# Mutating a nanobody against a Planctomycetota nucleic acid-binding protein

The surface covered by the binder in this study is a patchwork of helices and loops, where acidic side chains lie among aromatic and small polar ones. It belongs to the target, a nucleic acid-binding protein from Planctomycetota, and the sequence shown may be one domain of that protein.

Target sequence: MIFVDTWAWIGMADDTDQYHAAVIKQHRKLLKKNRRYVTTDAVLGELIDYLYDATAEPQARAFIRGLLGKANAGTLQLVHISPEYFQRAWQMRQKYHDKPDISFVDFTSMVVMQDLGIVDVFTGDAHFKKVNLGFRLFP

The binder is a nanobody (VHH) of 116 residues, with three recognition loops called CDR1, CDR2 and CDR3.

Starting sequence: EVQLVESGGGLVQAGGSLRLFCAASGFTVSSLSMAWLRQAPGKRREWVALIKSGGSTEYADSVKDRFTISRDNAKNTVSLQMNSLKPEDTAIYFCARVFKDAVTLWGQGTQVTVSS

Predicted structure:
Amino acid sequence: MIFVDTWAWIGMADDTDQYHAAVIKQHRKLLKKNRRYVTTDAVLGELIDYLYDATAEPQARAFIRGLLGKANAGTLQLVHISPEYFQRAWQMRQKYHDKPDISFVDFTSMVVMQDLGIVDVFTGDAHFKKVNLGFRLFP
Amino acid sequence: EVQLVESGGGLVQAGGSLRLFCAASGFTVSSLSMAWLRQAPGKRREWVALIKSGGSTEYADSVKDRFTISRDNAKNTVSLQMNSLKPEDTAIYFCARVFKDAVTLWGQGTQVTVSS
Repeated sequence: MIFVDTWAWIGMADDTDQYHAAVIKQHRKLLKKNRRYVTTDAVLGELIDYLYDATAEPQARAFIRGLLGKANAGTLQLVHISPEYFQRAWQMRQKYHDKPDISFVDFTSMVVMQDLGIVDVFTGDAHFKKVNLGFRLFP
Repeated sequence: EVQLVESGGGLVQAGGSLRLFCAASGFTVSSLSMAWLRQAPGKRREWVALIKSGGSTEYADSVKDRFTISRDNAKNTVSLQMNSLKPEDTAIYFCARVFKDAVTLWGQGTQVTVSS
């Protein structure tokens, strides 16, 4: 399994993103290896807000509907942030108070990854390295 | 169409001032982080100034107290006021839309040349 961060979803959804071609290439490699995608509702919330501000509404709507369809079909694992995940992320926010650039959504992602035993993350965001929890960034 | 278009570049003498403008179309700048980056000949592209969605700003040490990033939500533009220009400020300046630490949209760039 590989965790998919907002950065990677943006790169797939927005063909004006400077990393679009690289993200699509990495996505095709991961699919060829039958890598199962995992993400969270918190990541999707961040993505929805970004796409509705950064792209035309029909484009944003179509991409989000596509992801929700894949979640319903079971080809994308969508994890909901439980009260327990939220509390653990809140504890991580306090532990890493010296790293204000790491978002709370990133901490919820890290908690889900730890709980599911996932070390691989599809992101260009160095924040996953800054916590030194053994995460491996793709690309 | 979604795009960023820079303007206001040109030739200026050392010690002079210049104001760059970036017009956004297809999205609004007010709710997003926007930045200016620059690339000098033979060098890597570097961060110059960032304005976050909440309005806070950050600057590279080399331009701090000389450059000011601002945005005009009514005109949907971002600007960079550059004062006390030095020859080492010579570069192509790019407007960018940003998510966290990553650029998600580039402008084509505008040349700034500072002569001694």

The target's helices contribute T6, W7, I10, Y19, E46, Y50, D53, A54, D106 and H127 to the site, and its loops contribute D14, T16, D17, Q18, S103, G124 and D125. Numbering runs sequentially along each chain and follows no antibody scheme.

All structures and outcomes here are computed predictions, not measurements, and real binding may differ. Each step makes a mutation in the running best, initially the starting design, which the model cannot place on the target with confidence.

## Step 1: T28P

Proline replaces T28 in the binder's CDR1, a residue with no dependable contacts to describe. The predicted effect on binding is downward, and the starting design stays. The variant's placement is also uncertain. Proline restricts the backbone and removes an amide hydrogen, which may suit this loop poorly.

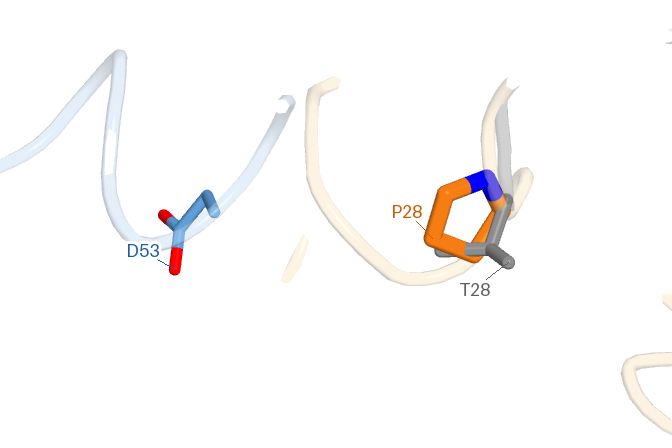
T28P near target D53, with the earlier binder laid onto the variant's pose, the old side chain in gray, the new one in orange and the target residue in blue. In every panel, a dashed line is a polar contact in that particular model; the text counts only contacts that most of the models share.

## Step 2: L32M

The binder's L32, also in CDR1 and without assignable partners, becomes the unbranched, more flexible methionine. With L32M introduced, predicted affinity falls, so leucine remains. No reliable binding geometry emerges, leaving no contacts to explain the loss.

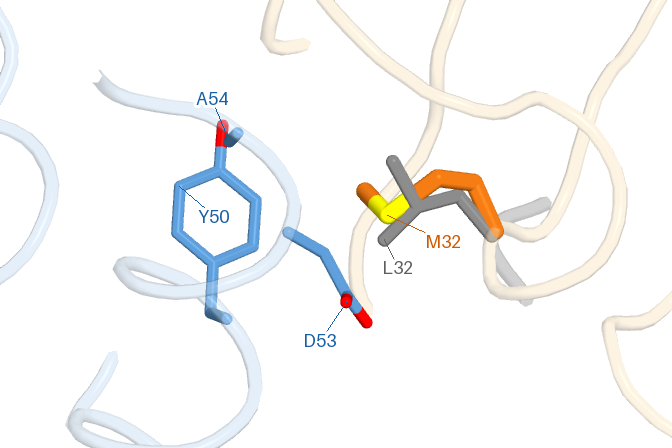
L32M with target Y50, D53 and A54.

## Step 3: L32F

The same leucine, its contacts still undefined, becomes phenylalanine. The variant is predicted to perform worse than the running best and is set aside. Its position on the target is unresolved. Together with methionine, this suggests that hydrophobic character alone is not enough here.

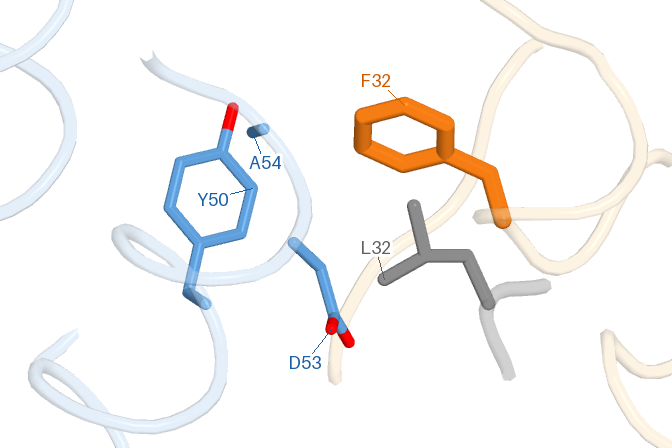
L32F beside target Y50, D53 and A54.

## Step 4: A102F

In the binder's CDR3, phenylalanine replaces A102, whose methyl group has no established partner. Predicted binding moves upward, and A102F is carried forward.

The nanobody now adopts a well-defined pose, with F102 resting against target W7, G124 and D125. An aromatic ring can cover both a tryptophan and the backbone left exposed at a glycine, so it probably supplies an anchor that alanine is too small to provide.

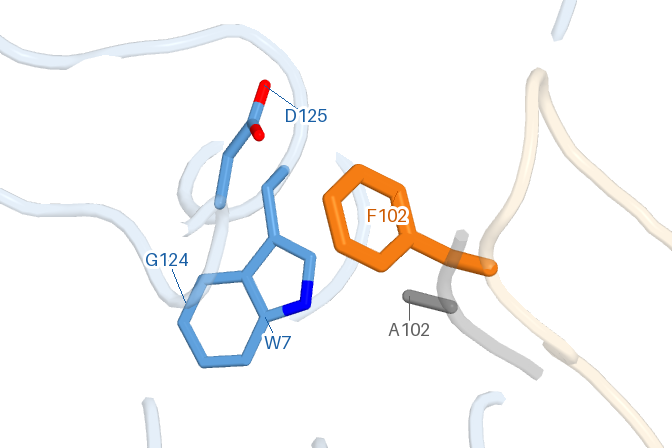
A102F with target W7, G124 and D125.

## Step 5: R97K

Lysine replaces the binder's R97, a CDR3 residue that forms a salt bridge with target D14 and hydrogen bonds with target T16 and Y50. With this mutation, modelled affinity drops sharply, and arginine is retained.

The model can no longer settle on a pose. Since both residues are positive, charge alone seems insufficient. Arginine's flat guanidinium group can donate hydrogen bonds across a span that lysine's compact amino group probably cannot cover.

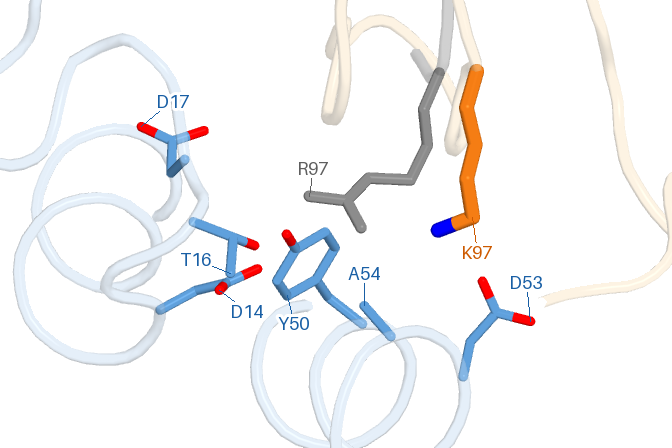
R97K among target D14, T16, D17, Y50, D53 and A54.

## Step 6: L32Y

The binder's L32, now seen lying against target Y50 and D53, becomes tyrosine. This variant is predicted to perform far worse than the running best and is discarded. It has no trustworthy placement, perhaps because the long, rigid phenol cannot fit where leucine meets the target helix.

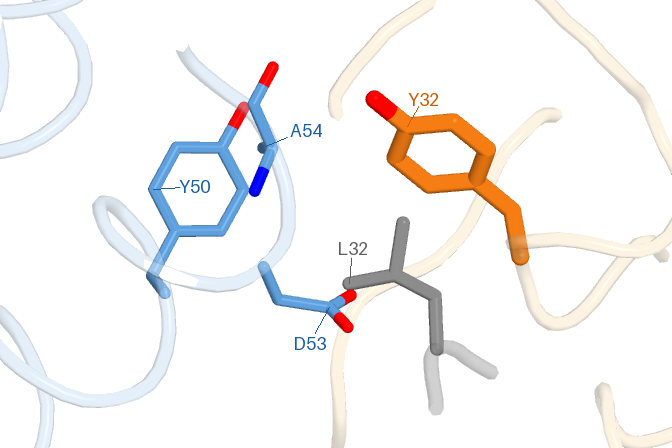
L32Y with target Y50, D53 and A54.

## Step 7: D101E

The binder's D101, in CDR3, hydrogen bonds to target H127. Glutamate keeps its charge and adds a methylene group. The computed change in binding is upward, and D101E joins A102F in the running best.

E101 lies near target D125, a pairing of like charges that would ordinarily be unfavorable. Elsewhere, binder F27 gains contact with target A54 and binder T104 with target D17, while binder F99 loses contact with target E46. The local contacts do not explain the gain, which may come from a resettling of the wider interface.

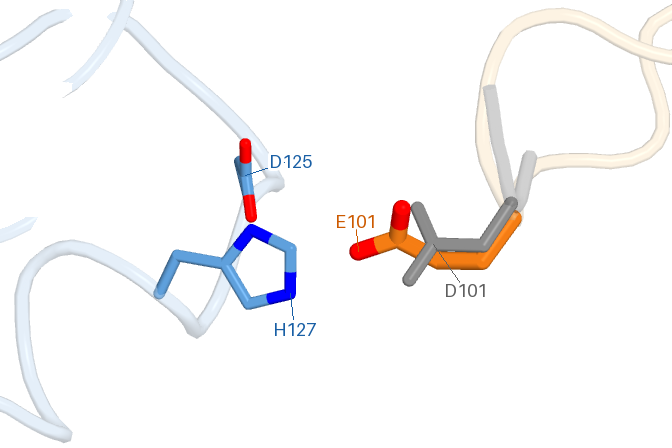
The binder's D101E mutation with target D125 and H127.

## Step 8: F102N

Asparagine replaces the binder's F102, the ring that covers target W7, G124 and D125. With F102N in place, expected affinity falls steeply, so phenylalanine stays.

N102 keeps only the contact with W7. Binder E101 moves from the neighborhood of target D125 to press against another acid, the target's own D101, and binder T104 parts from target D17. The smaller, polar amide apparently cannot hold CDR3 as the ring does.

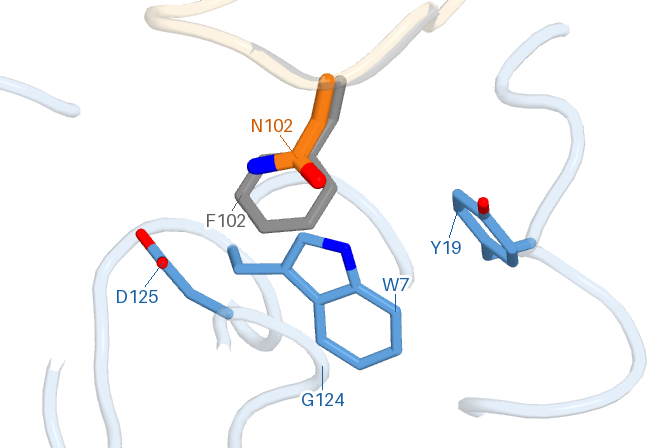
F102N with target W7, Y19, G124 and D125.

## Step 9: V98T

The binder's V98, in CDR3, only grazes target Y50. Threonine has nearly the same shape, with a hydroxyl in place of a methyl group. The variant is modelled as binding less well than the running best, and valine is kept.

T98 makes the same glancing contact, so the interface offers no clear explanation. Valine's nonpolar surface may help support the loop itself.

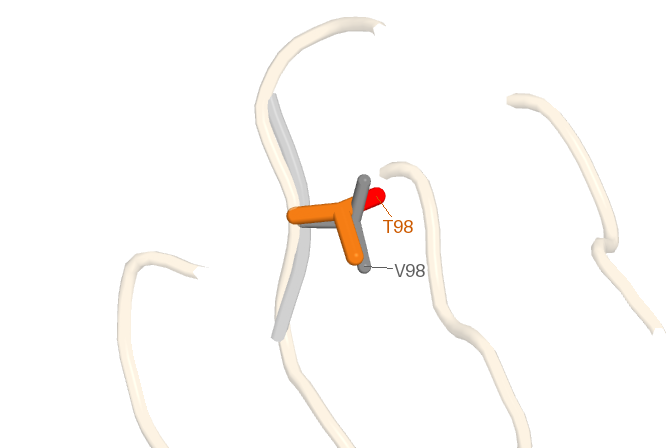
V98T, with no target residue near enough to be drawn.

## Step 10: F27W

Tryptophan replaces the binder's F27, a CDR1 residue that leans on target A54. Predicted binding moves strongly downward, and F27 remains. The complex loses its defined arrangement, possibly because the larger indole crowds the target helix or disturbs the fold of CDR1.

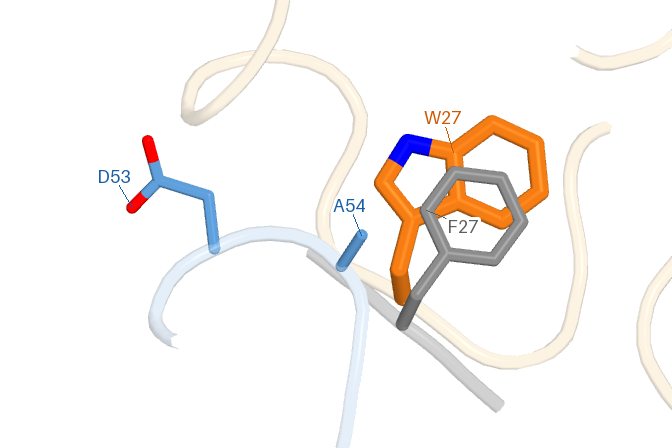
F27W near target D53 and A54.

## Step 11: L32Y

Tyrosine again replaces the binder's L32, this time in the design carrying D101E, where leucine touches target A54 as well as Y50 and D53. With tyrosine introduced, computed affinity falls a long way, and the running best is unchanged. The pose again becomes uncertain. A similar result in both backgrounds points to a poor fit of tyrosine itself.

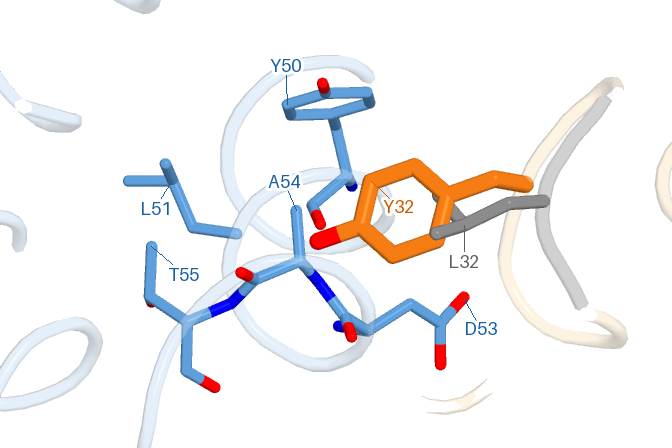
The L32Y variant laid onto the earlier design's pose, with target Y50, L51, D53, A54 and T55.

## Step 12: V103T

Threonine replaces the binder's V103, a CDR3 residue that hydrogen bonds to target Q18 through its backbone. The variant is expected to perform far worse than the running best and is not kept.

The backbone bond survives, while binder E101 comes close to the like charge of target D101. These contacts hardly account for so large a loss. One possibility is that the new hydroxyl alters the loop's preferred shape next to F102.

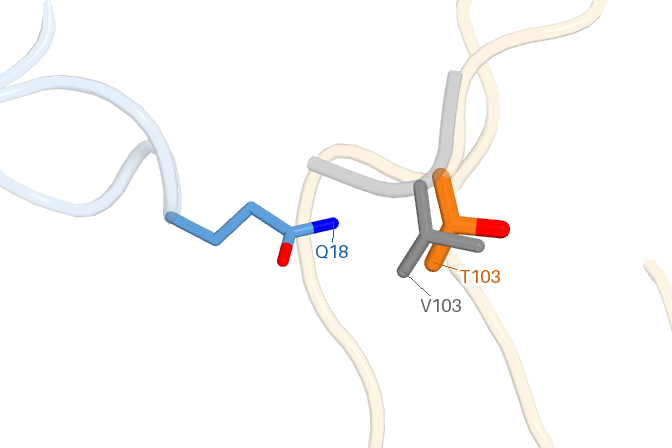
V103T with target Q18.

## Step 13: F102D

Aspartate takes the place of the binder's F102, which lies against target W7, G124 and D125. The predicted shift in binding is steeply downward, and the ring is retained.

D102 reaches only W7. Binder S31 now meets target D53, and binder E101 presses against the similarly charged target D101. As with asparagine, lost ring packing is the likely cause, and another negative charge in this acidic region may add to the cost.

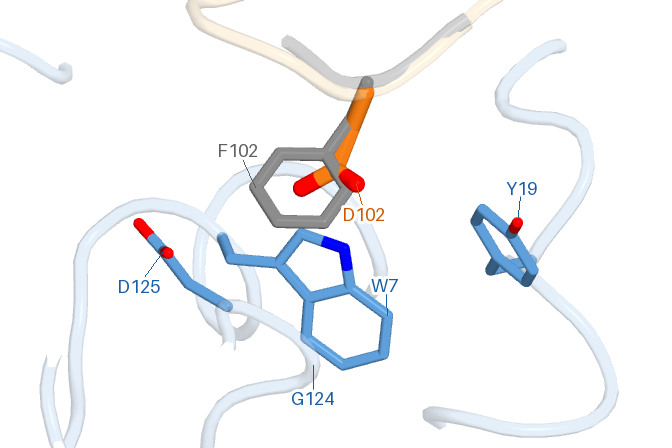
F102D with target W7, Y19, G124 and D125.

## Step 14: S31G

The binder's S31, in CDR1, just brushes target D53, and mutation to glycine removes its side chain. With S31G introduced, predicted affinity rises, and the mutation is carried forward alongside A102F and D101E.

G31 touches D53 just as lightly, so direct contacts do not explain the improvement. Glycine allows backbone angles that other residues disfavor, which may let CDR1 sit against the helix with less strain.

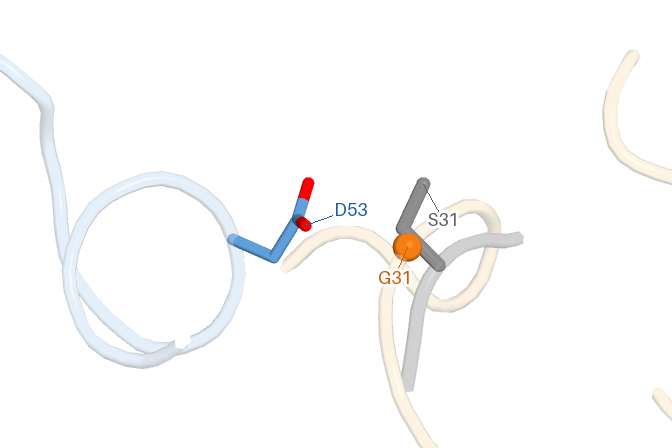
S31G beside target D53.

## Step 15: F102E

Glutamate replaces the binder's F102, which in the running best contacts target Y19 along with W7, G124 and D125. The variant is predicted to perform far worse than that design, so F102 stays.

E102 only skims W7, Y19 and G124. A new hydrogen bond from binder W106 to target Q18 does not compensate. Like asparagine and aspartate, glutamate lacks the broad nonpolar face that this patch appears to favor.

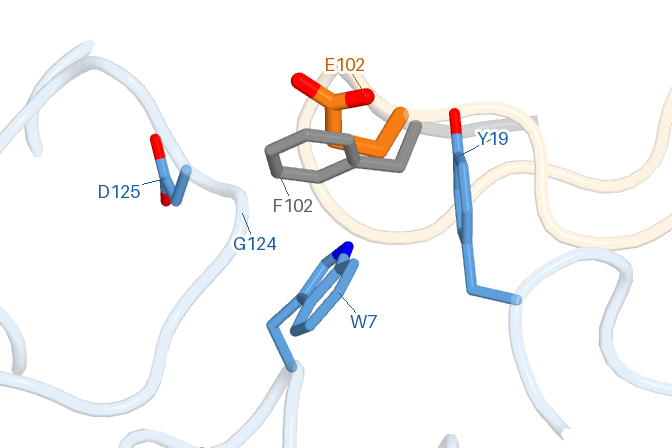
F102E with target W7, Y19, G124 and D125.

## Step 16: L32S

Small, polar serine replaces the binder's L32, which nestles against target Y50, D53 and A54. Modelled binding turns sharply downward, and leucine is kept.

The variant cannot be reliably placed, and serine probably leaves leucine's space unfilled. Since methionine, phenylalanine and tyrosine also lower predicted binding, the position seems to depend on leucine's particular size and branched shape.

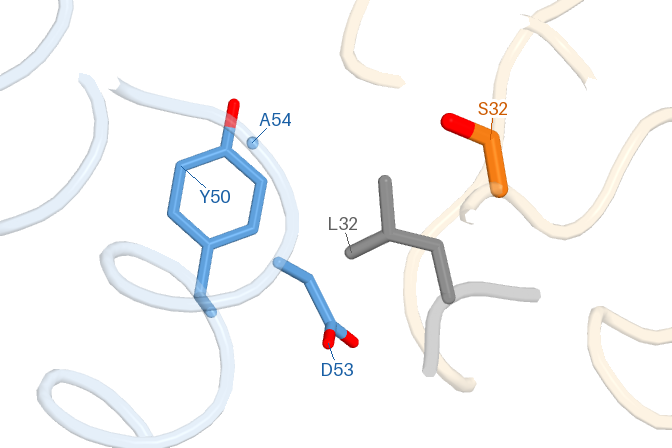
L32S with target Y50, D53 and A54.

## The design with S31G, D101E and A102F

The best design overall carries S31G, D101E and A102F. It is predicted to bind far better than the starting nanobody, and its interface is modelled with confidence.

Final sequence: EVQLVESGGGLVQAGGSLRLFCAASGFTVSGLSMAWLRQAPGKRREWVALIKSGGSTEYADSVKDRFTISRDNAKNTVSLQMNSLKPEDTAIYFCARVFKEFVTLWGQGTQVTVSS

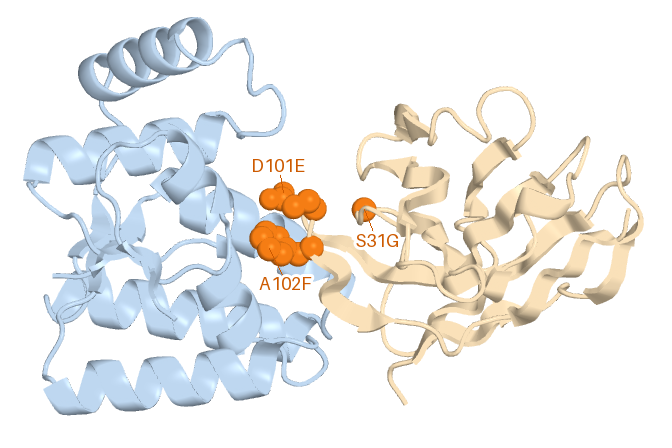
The whole final complex, with the target in pale blue, the binder in pale orange and the side chains that differ from the start as orange spheres.

## What the target favors in a binder

The predictions favor a CDR3 that combines aromatic packing with well-placed positive charge. Binder F102 covers target W7, Y19, G124 and D125, while binder F99 lies against target T6, I10 and Y50. Binder R97 pairs with target D14 and hydrogen bonds to T16 and Y50, and binder K100 forms salt bridges with target E46 and D106 and a hydrogen bond with target S103. At binder position 101, glutamate is preferred to aspartate, and in the final model it hydrogen bonds to target H127 despite the nearby D125. The backbones of binder V103 and T104 fasten the loop to target Q18, with T104 also engaging target D17 and Y50.

In CDR1, the predictions favor phenylalanine at 27 against target A54, glycine over serine at 31, and leucine at 32 against target Y50, D53 and A54. Binder T28 adds a backbone hydrogen bond to target D53, and framework V2 rests on target T16. The roles of binder V2, F99, K100 and T104 are inferred from the modelled structure alone, since no step mutates them.

In the binder, the predictions argue against polar or acidic replacements for F102, lysine at 97, tryptophan at 27, proline at 28, and larger, smaller or more flexible substitutes for L32. They also favor valine over threonine at 98 and 103, even though those side chains make little direct contact with the target.